Biochemist: The target is a DUF3601 domain-containing protein: MQQNNFNDIRIDTGKKIKKIFGNKIRGIEYYDVVEEAGHWSFKIGFFAYDYFYVVFTYELDIIGFSIEVGNGRLISVMNTHNCYSNTDMEAYIRRIVEELELRIPDKYLQTRGWL

The starting design is an 88-residue minibinder: NTIVDVDGVFYEVTARKIEAEPPSPERPYAYEVTIDGKPYTVPTKKKLNELAIRHLIVIAALLFSASKGFSAEELAEAFEEFKELLRQ

The two are predicted to dock like this:
């Protein structure tokens, strides 16, 4: 039962990412999945706008989005502390989309039809 | 193992560094990429860090989804082209 809820969280999060990012992403990966007694974690990774590699991390109800910068380092998209259990995930992901677009040149987004 | 979702089709993909004689001096590193149990040897220009391994996995799934198969050279070329687009 708790295992089913964890898999539901992972799949539902992936579905919301695909829904909200739309054609700005071309596929998502699920990786580093750990499901042990008392420890649940997973990552979702994807290219966004053909511009960023983005990683969503879930660990023990704590969530966050990061982007790759430079030589394989990750930085947080938003400096907030969010828990999955009390977050409106659709609103959160829409906010992440807005934050990422602020970091992309407007001409690039316009050329791709995303602005 | 990694699961890659491309338009609702799910692929099981793995990638690992292997010790193999490189096919050319320009691509001295080799990785084994497995898609749904089918292995491909991919030569690369650089040793891949953890995130670059993630890139290779996703790109392999995207290419496989588009063509139902590819050569090691096709994957290597797609990987290098995509890395140049992500100039960060």
């Amino acid at each position: 039962m708790q295992q089913n809820n964890f898999n539901d969280i992972r799949i539902d999060t992936g579905k919301k990412i695909k829904k909200i990012f739309g054609n700005k992403i071309r596929g998502i990966e699920y990786y580093d999945v750990v499901e042990e007694a008392g420890h649940w974690s997973f990552k979702i990774g994807f290219f966004a706008y053909d511009y960023f590699y983005v990683v969503f991390t879930y660990e023990l109800d704590i969530i966050g989005f990061s982007i790759e910068v430079g030589n394989g380092r990750l930085i947080s998209v938003m400096n907030t502390h969010n828990c999955y259990s009390n977050t409106d995930m659709e609103a959160y992901i829409r906010r992440i989309v807005e934050e990422l677009e602020l970091r992309i040149p407007d001409k690039y987004l316009q050329t791709r039809g995303w602005l | 193992n990694t699961i890659v979702d491309v338009d609702g089709v799910f692929y099981e993909v793995t990638a690992r560094k292997i010790e193999a004689e490189p096919p050319s001096p320009e691509r001295p590193y080799a990785y084994e990429v497995t898609i749904d149990g089918k292995p491909y040897t991919v030569p690369t220009k650089k040793k891949l860090n953890e995130l670059a391994i993630r890139h290779l996995i996703v790109i392999a799934a995207l290419l496989f989804s588009a063509s139902k198969g590819f050569s090691a050279e096709e994957l290597a070329e797609a990987f290098e082209e995509f890395k140049e687009l992500l100039r960060q």

How does it sit?

Structural biologist: Its first strand pairs with a target strand, binder I3 and D5 making backbone hydrogen bonds to target Y30 and I28. Its first helix lies across the target's sheet, and binder H55, V58, I59, F82 and L86 surround target F47. Binder D5 and R54 form salt bridges with target K18 and E29, respectively. These structures, like every effect on binding, are computed rather than measured. Each variant is built on and compared with the best so far, the working design.

Biochemist: With E50I/V58S/I59L/L85I, does the binder become less sticky?

Structural biologist: Yes, far less, by prediction, and it cannot be placed reliably. In the first helix, V58 and I59 covered target F47, so a small, polar serine may leave that ring poorly buried. Four simultaneous mutations prevent assigning blame.

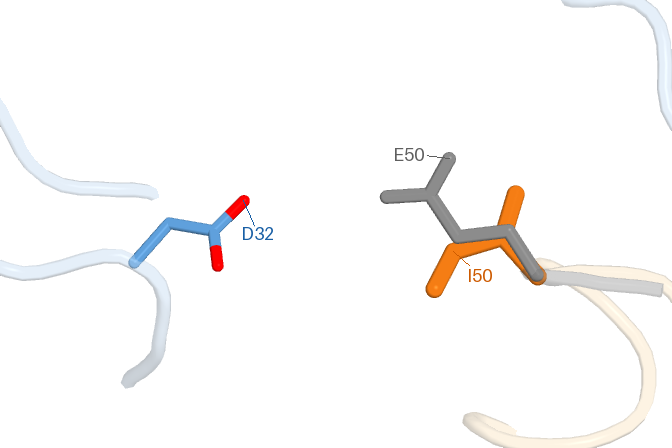
E50I near target D32, overlaid on the earlier pose, with the old side chain gray, the new orange and target residues blue. Dashes in these pictures mark polar contacts in a single prediction; a bond that most other predictions lack is treated as absent in the text.

Biochemist: Does binding get worse or better with I59R?

Structural biologist: Much worse, most likely, with no dependable binding pose. This mutation stands alone, so position 59 matters. Isoleucine rested against target F47, and a long, charged arginine probably fits badly in that hydrophobic cluster.

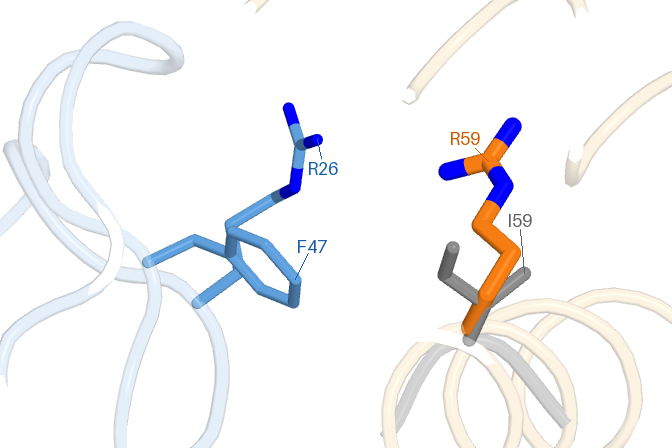
I59R with target R26 and F47.

Biochemist: Is it a worse binder after D5Q/R54K/L62I/L86E?

Structural biologist: Yes, it is predicted to bind far worse, and its position becomes uncertain. Glutamine cannot keep D5's salt bridge to target K18, and glutamate puts charge where L86 met target F47. Either could contribute.

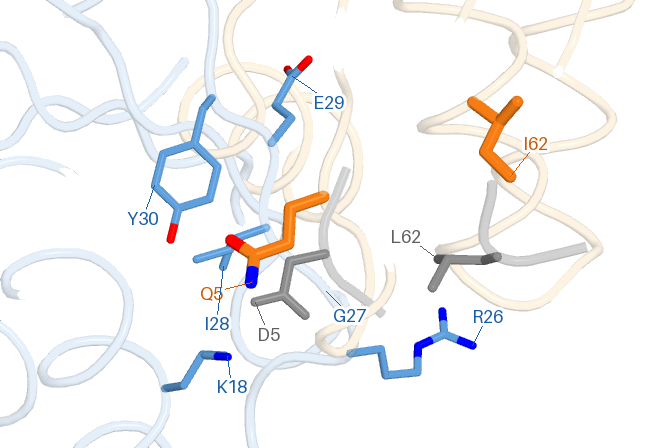
D5Q and L62I overlaid on the earlier pose, with target K18, R26 and I28.

Biochemist: Say we engineered in T2M/R54V/H55V/Q88H. Gain, loss or no real change?

Structural biologist: A large predicted loss, without a trustworthy pose. R54 paired with target E29, and H55 hydrogen-bonded to target E68. Valines can do neither, which plausibly leaves both carboxylates short of partners.

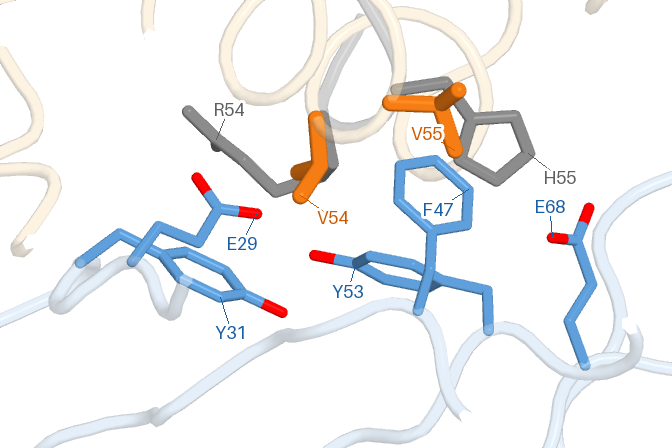
R54V and H55V overlaid on the earlier pose, with target E29, Y53 and E68.

Biochemist: Does L85R strengthen or weaken the complex?

Structural biologist: It strengthens the modelled complex and enters the working design. L85, in the second helix, only grazed target D50. The arginine lies near target R26, a like charge, so the contacts don't explain the gain.

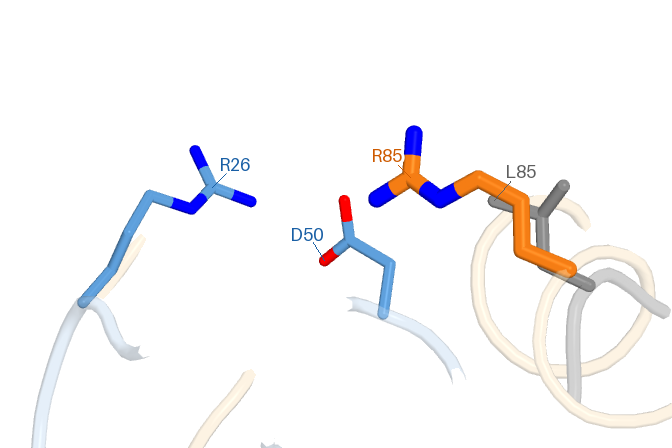
L85R with target R26 and D50.

Biochemist: Would F82M/R85M/L86F/Q88Y make the binder better?

Structural biologist: Probably not; the prediction is far worse, with no settled placement. This removes the new arginine and reshapes F82 and L86, both against target F47. Phenylalanine at 86 might crowd that spot.

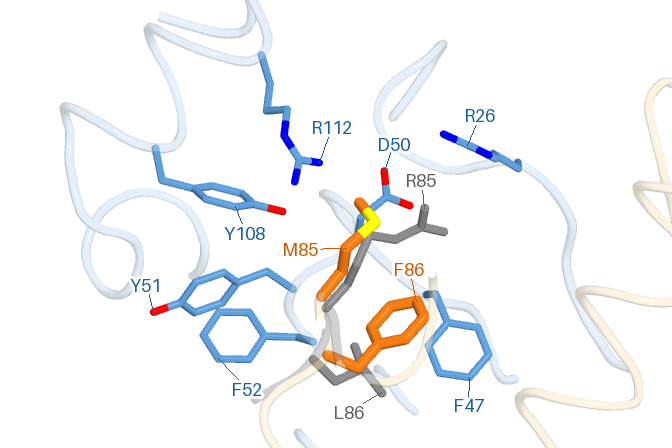
L86F and R85M with target F47, D50 and Y51.

Biochemist: With T2S/R54H/V58L, does it become less sticky?

Structural biologist: No, it is predicted to be stickier, and all three carry forward. V58 touched only target F47, whereas the longer leucine also reaches target I28, E29, F46 and Y53. R54's salt bridge goes, but H54 and, in the first strand, S2 both hydrogen-bond to target E29. Fuller packing may help, though no mutation is isolated.

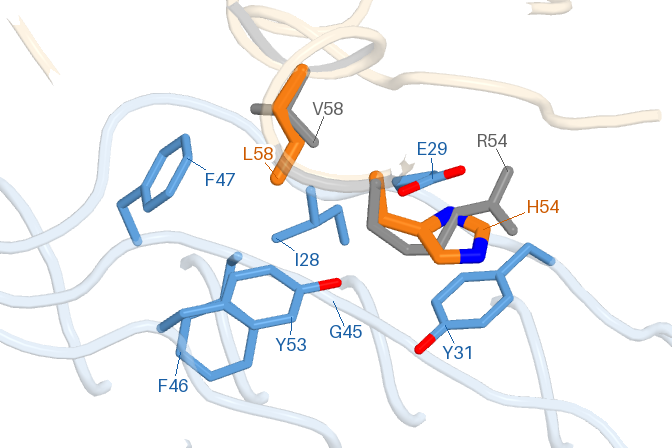
V58L and R54H with target E29, F46, F47 and Y53.

Biochemist: Is binding worse or better with L51T/H55Q/L62M?

Structural biologist: Most likely neither, so the working design stays. T51 trades target L74 for Y53 and hydrogen-bonds to the backbone of target G72, while M62 adds target F47. Q55 preserves histidine's contacts, including the hydrogen bond to target E68, suggesting that another polar side chain can serve there.

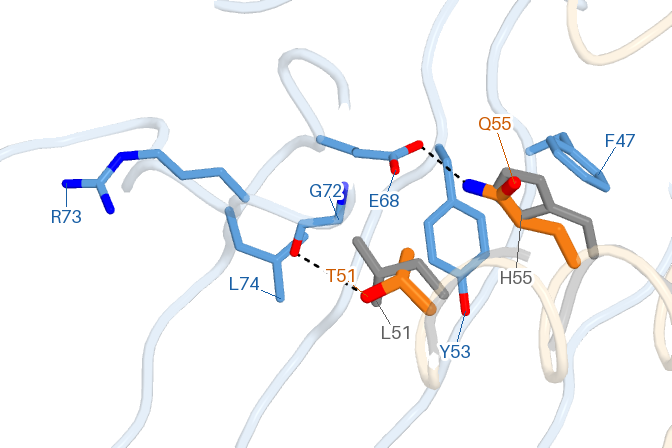
L51T and H55Q with target Y53, E68 and G72.

Biochemist: Is it a worse binder after N49D/H55F/L62K/F82I?

Structural biologist: Yes, far worse in the prediction, and the binder shifts. F55 keeps the aromatic neighbours but cannot hydrogen-bond to target E68. I82 loses target F47, and K62 only brushes target R26, perhaps repelled by it.

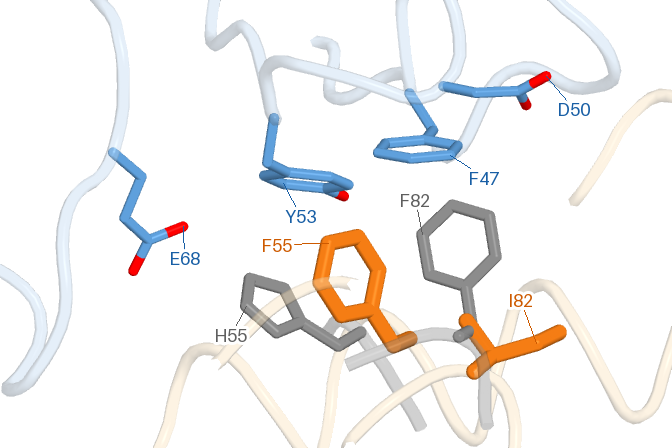
H55F and F82I with target F47, Y53 and E68.

Biochemist: Say we engineered in L51T alone. Gain, loss or no real change?

Structural biologist: No real change is predicted, and it is not kept. At the start of the first helix, threonine retains target E68 and G72 and exchanges L74 for Y53, apparently an even trade.

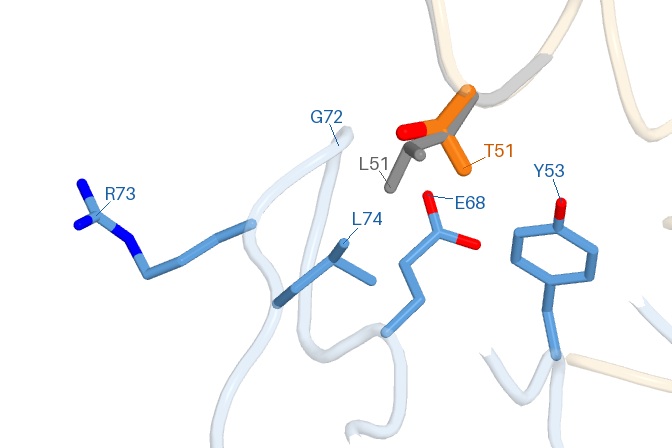
L51T with target Y53, E68, G72 and L74.

Biochemist: Does H55W/I57Y/I59F strengthen or weaken the complex?

Structural biologist: It weakens the predicted complex greatly, leaving the docking unresolved. H55 and I59 lay against target F47, and I57 against target E29. Three large aromatics may overfill the space between helix and sheet.

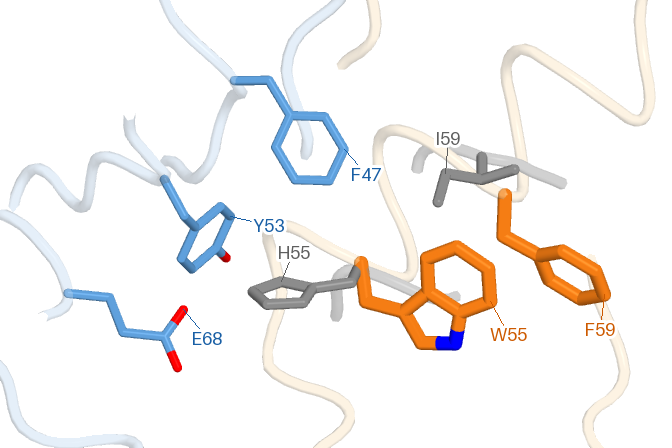
H55W and I59F overlaid on the earlier pose, with target F47, Y53 and E68.

Biochemist: Would D7N/L62F/L86M make it better?

Structural biologist: Probably not; it looks far worse, and no credible pose emerges. D7 and L62 were beside target R26, and L86 met target F47 and Y51. Lost charge or altered shape could matter, but the cause is unclear.

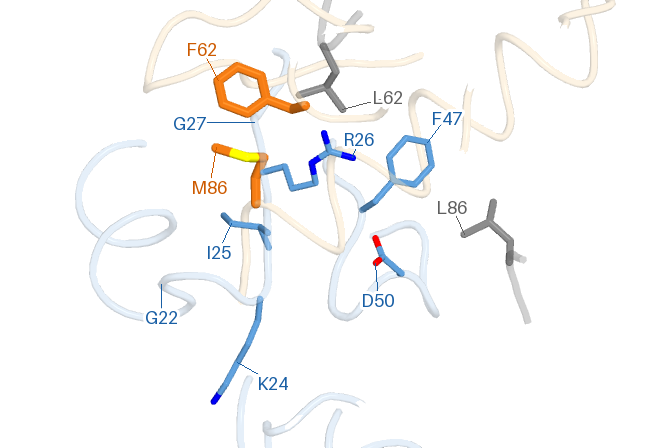
L86M and L62F overlaid on the earlier pose, with target R26 and F47.

Biochemist: With L51E, does it become less sticky?

Structural biologist: No, about equally sticky by prediction, so leucine stays. Glutamate touches the same target residues, E68, G72 and L74. Accepting a charge even beside target E68 suggests a permissive, partly exposed position.

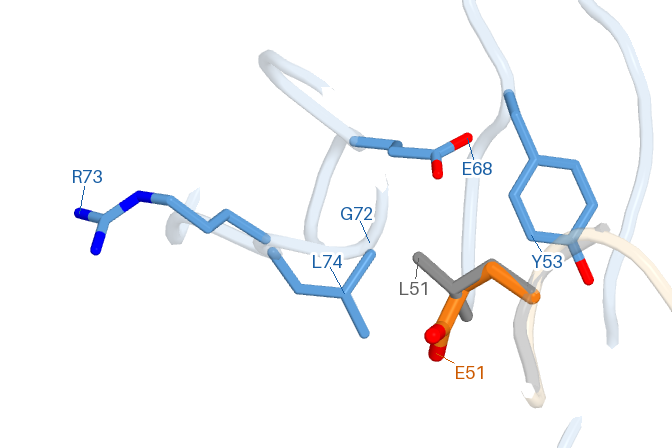
L51E with target E68, G72 and L74.

Biochemist: Is binding worse or better with H54A/F82D/L86G?

Structural biologist: Much worse, most likely. A54 keeps target Y31 but loses the hydrogen bond to target E29. G86 gives up target F47, and D82 sets a charge against that ring. Both patches probably suffer.

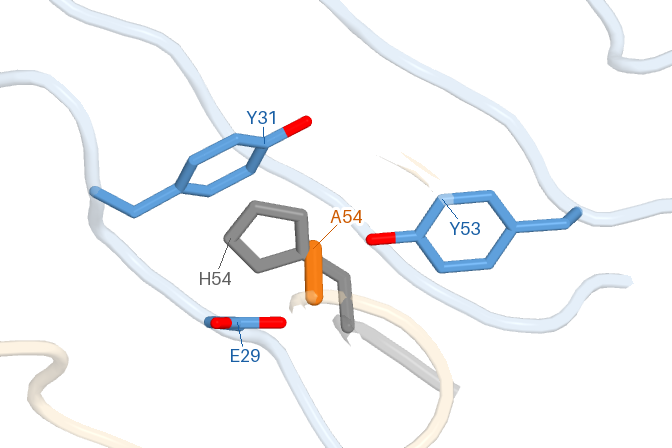
H54A with target E29, Y31 and Y53.

Biochemist: Is it a worse binder after P43Y/L51T/A52E/F82M?

Structural biologist: No, it is predicted to bind better, and all four join the working design. M82 keeps phenylalanine's contact with target F47, T51 again reaches target Y53, and binder R85 gains a salt bridge to target D50. That bridge may help, but the responsible mutation is unknown: Y43 and E52 make no lasting target contact, and L51T alone was neutral.

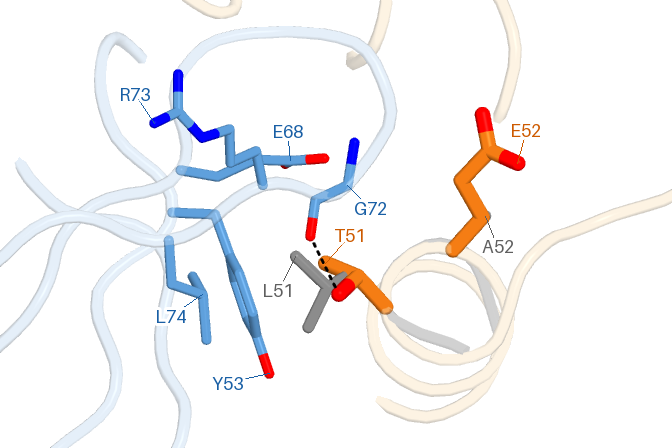
L51T and A52E with target Y53, E68 and G72.

Biochemist: Say we engineered in S2F/H55Q/L58Q/M82E. Gain, loss or no real change?

Structural biologist: A large computed loss, with a shifted pose. Q58 retains only target F47, and E82 leaves that ring to pair with target R26, close to the like-charged D50. F2 loses the hydrogen bond to target E29, and Q55 this time misses target E68. The new salt bridge apparently cannot compensate.

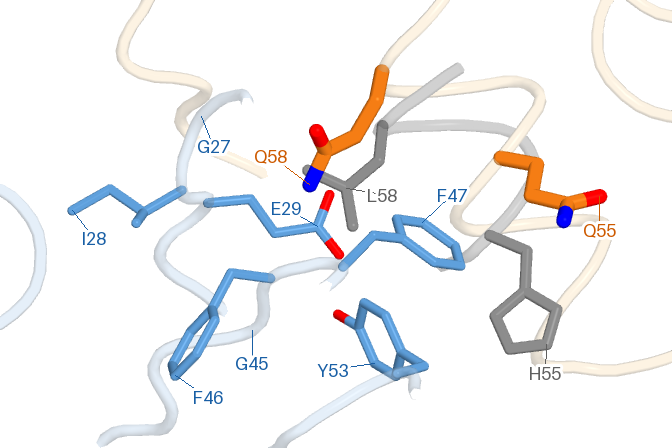
L58Q and H55Q with target I28, F47 and Y53.

Biochemist: Does S2R/H54N/M82W/R85Y strengthen or weaken the complex?

Structural biologist: It weakens it greatly in the prediction. R2 forms a salt bridge with target E29, and W82 spreads over target R26, F47 and D50. But N54 no longer reaches target E29, and Y85 cannot keep the salt bridge to target D50. Those losses may outweigh the additions.

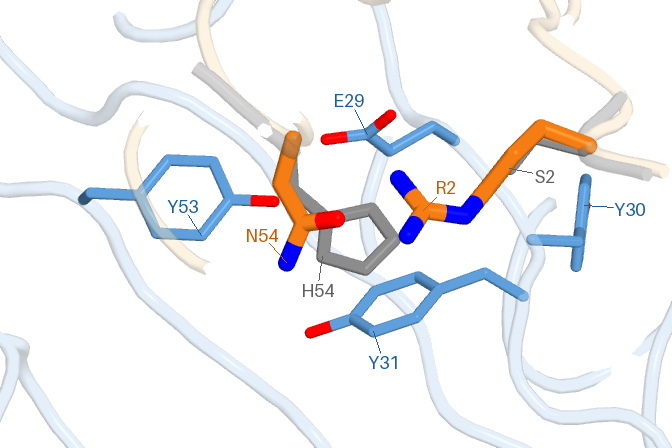
S2R and H54N with target E29 and Y31.

Biochemist: Would H54R/L58V/R85L/R87K make it better?

Structural biologist: Probably not; predicted binding looks unchanged, so the working design stands. R54 restores its salt bridge to target E29, while V58 shrinks back to target F47 alone. L85 loses the bridge to target D50, and K87 loses R87's contacts with target Y51 and F52. So H54, L58 and R85 seem dispensable in this combination, and the contacts don't fully explain why.

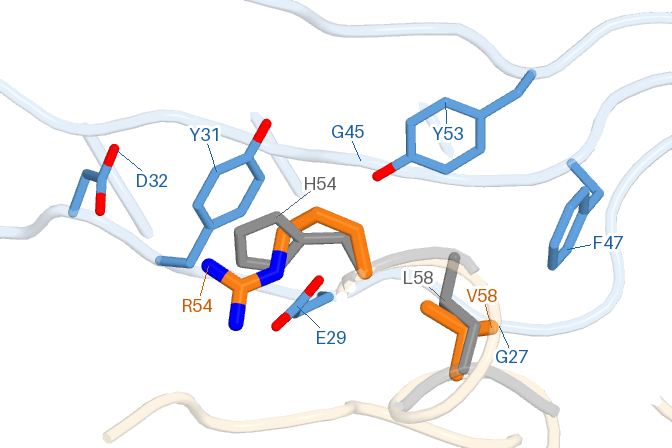
L58V and H54R with target E29, Y31 and F47.

Biochemist: Which design comes out best?

Structural biologist: The one carrying T2S/P43Y/L51T/A52E/R54H/V58L/F82M/L85R, with a confidently modelled interface and far better predicted binding than the start: NSIVDVDGVFYEVTARKIEAEPPSPERPYAYEVTIDGKPYTVYTKKKLNETEIHHLILIAALLFSASKGFSAEELAEAFEEMKERLRQ

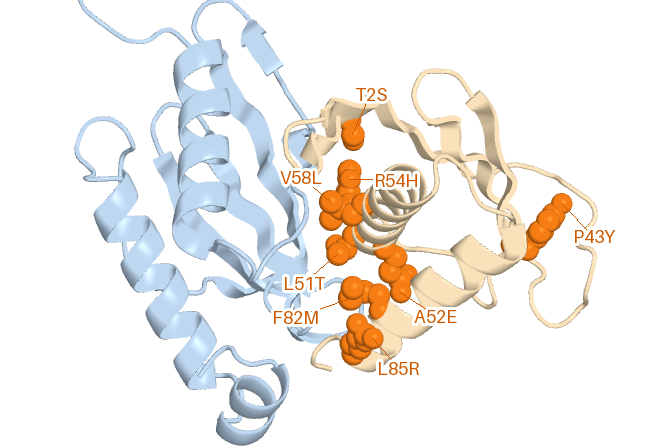
The final complex, target pale blue and binder pale orange, with side chains that differ from the start as orange spheres.

Biochemist: What does this target want from a binder?

Structural biologist: The predictions favor a strand paired with the target's through binder positions 3 and 5, with D5 facing target K18, and a hydrophobic cluster around target F47: leucine or valine at 58, isoleucine at 59, methionine or phenylalanine at 82, and leucine at 86. The target's acids suit polar partners, histidine or arginine at 54 for E29, and histidine or sometimes glutamine at 55 for E68. Arginine at 85 can help, while 51 accepts leucine, threonine or glutamate.

The predictions disfavor charged or small polar residues in the F47 cluster, added aromatic bulk along the first helix, and stripping the partners from target E29 and E68. Apart from I59R, those warnings come from grouped mutations, so they describe patches more securely than single positions.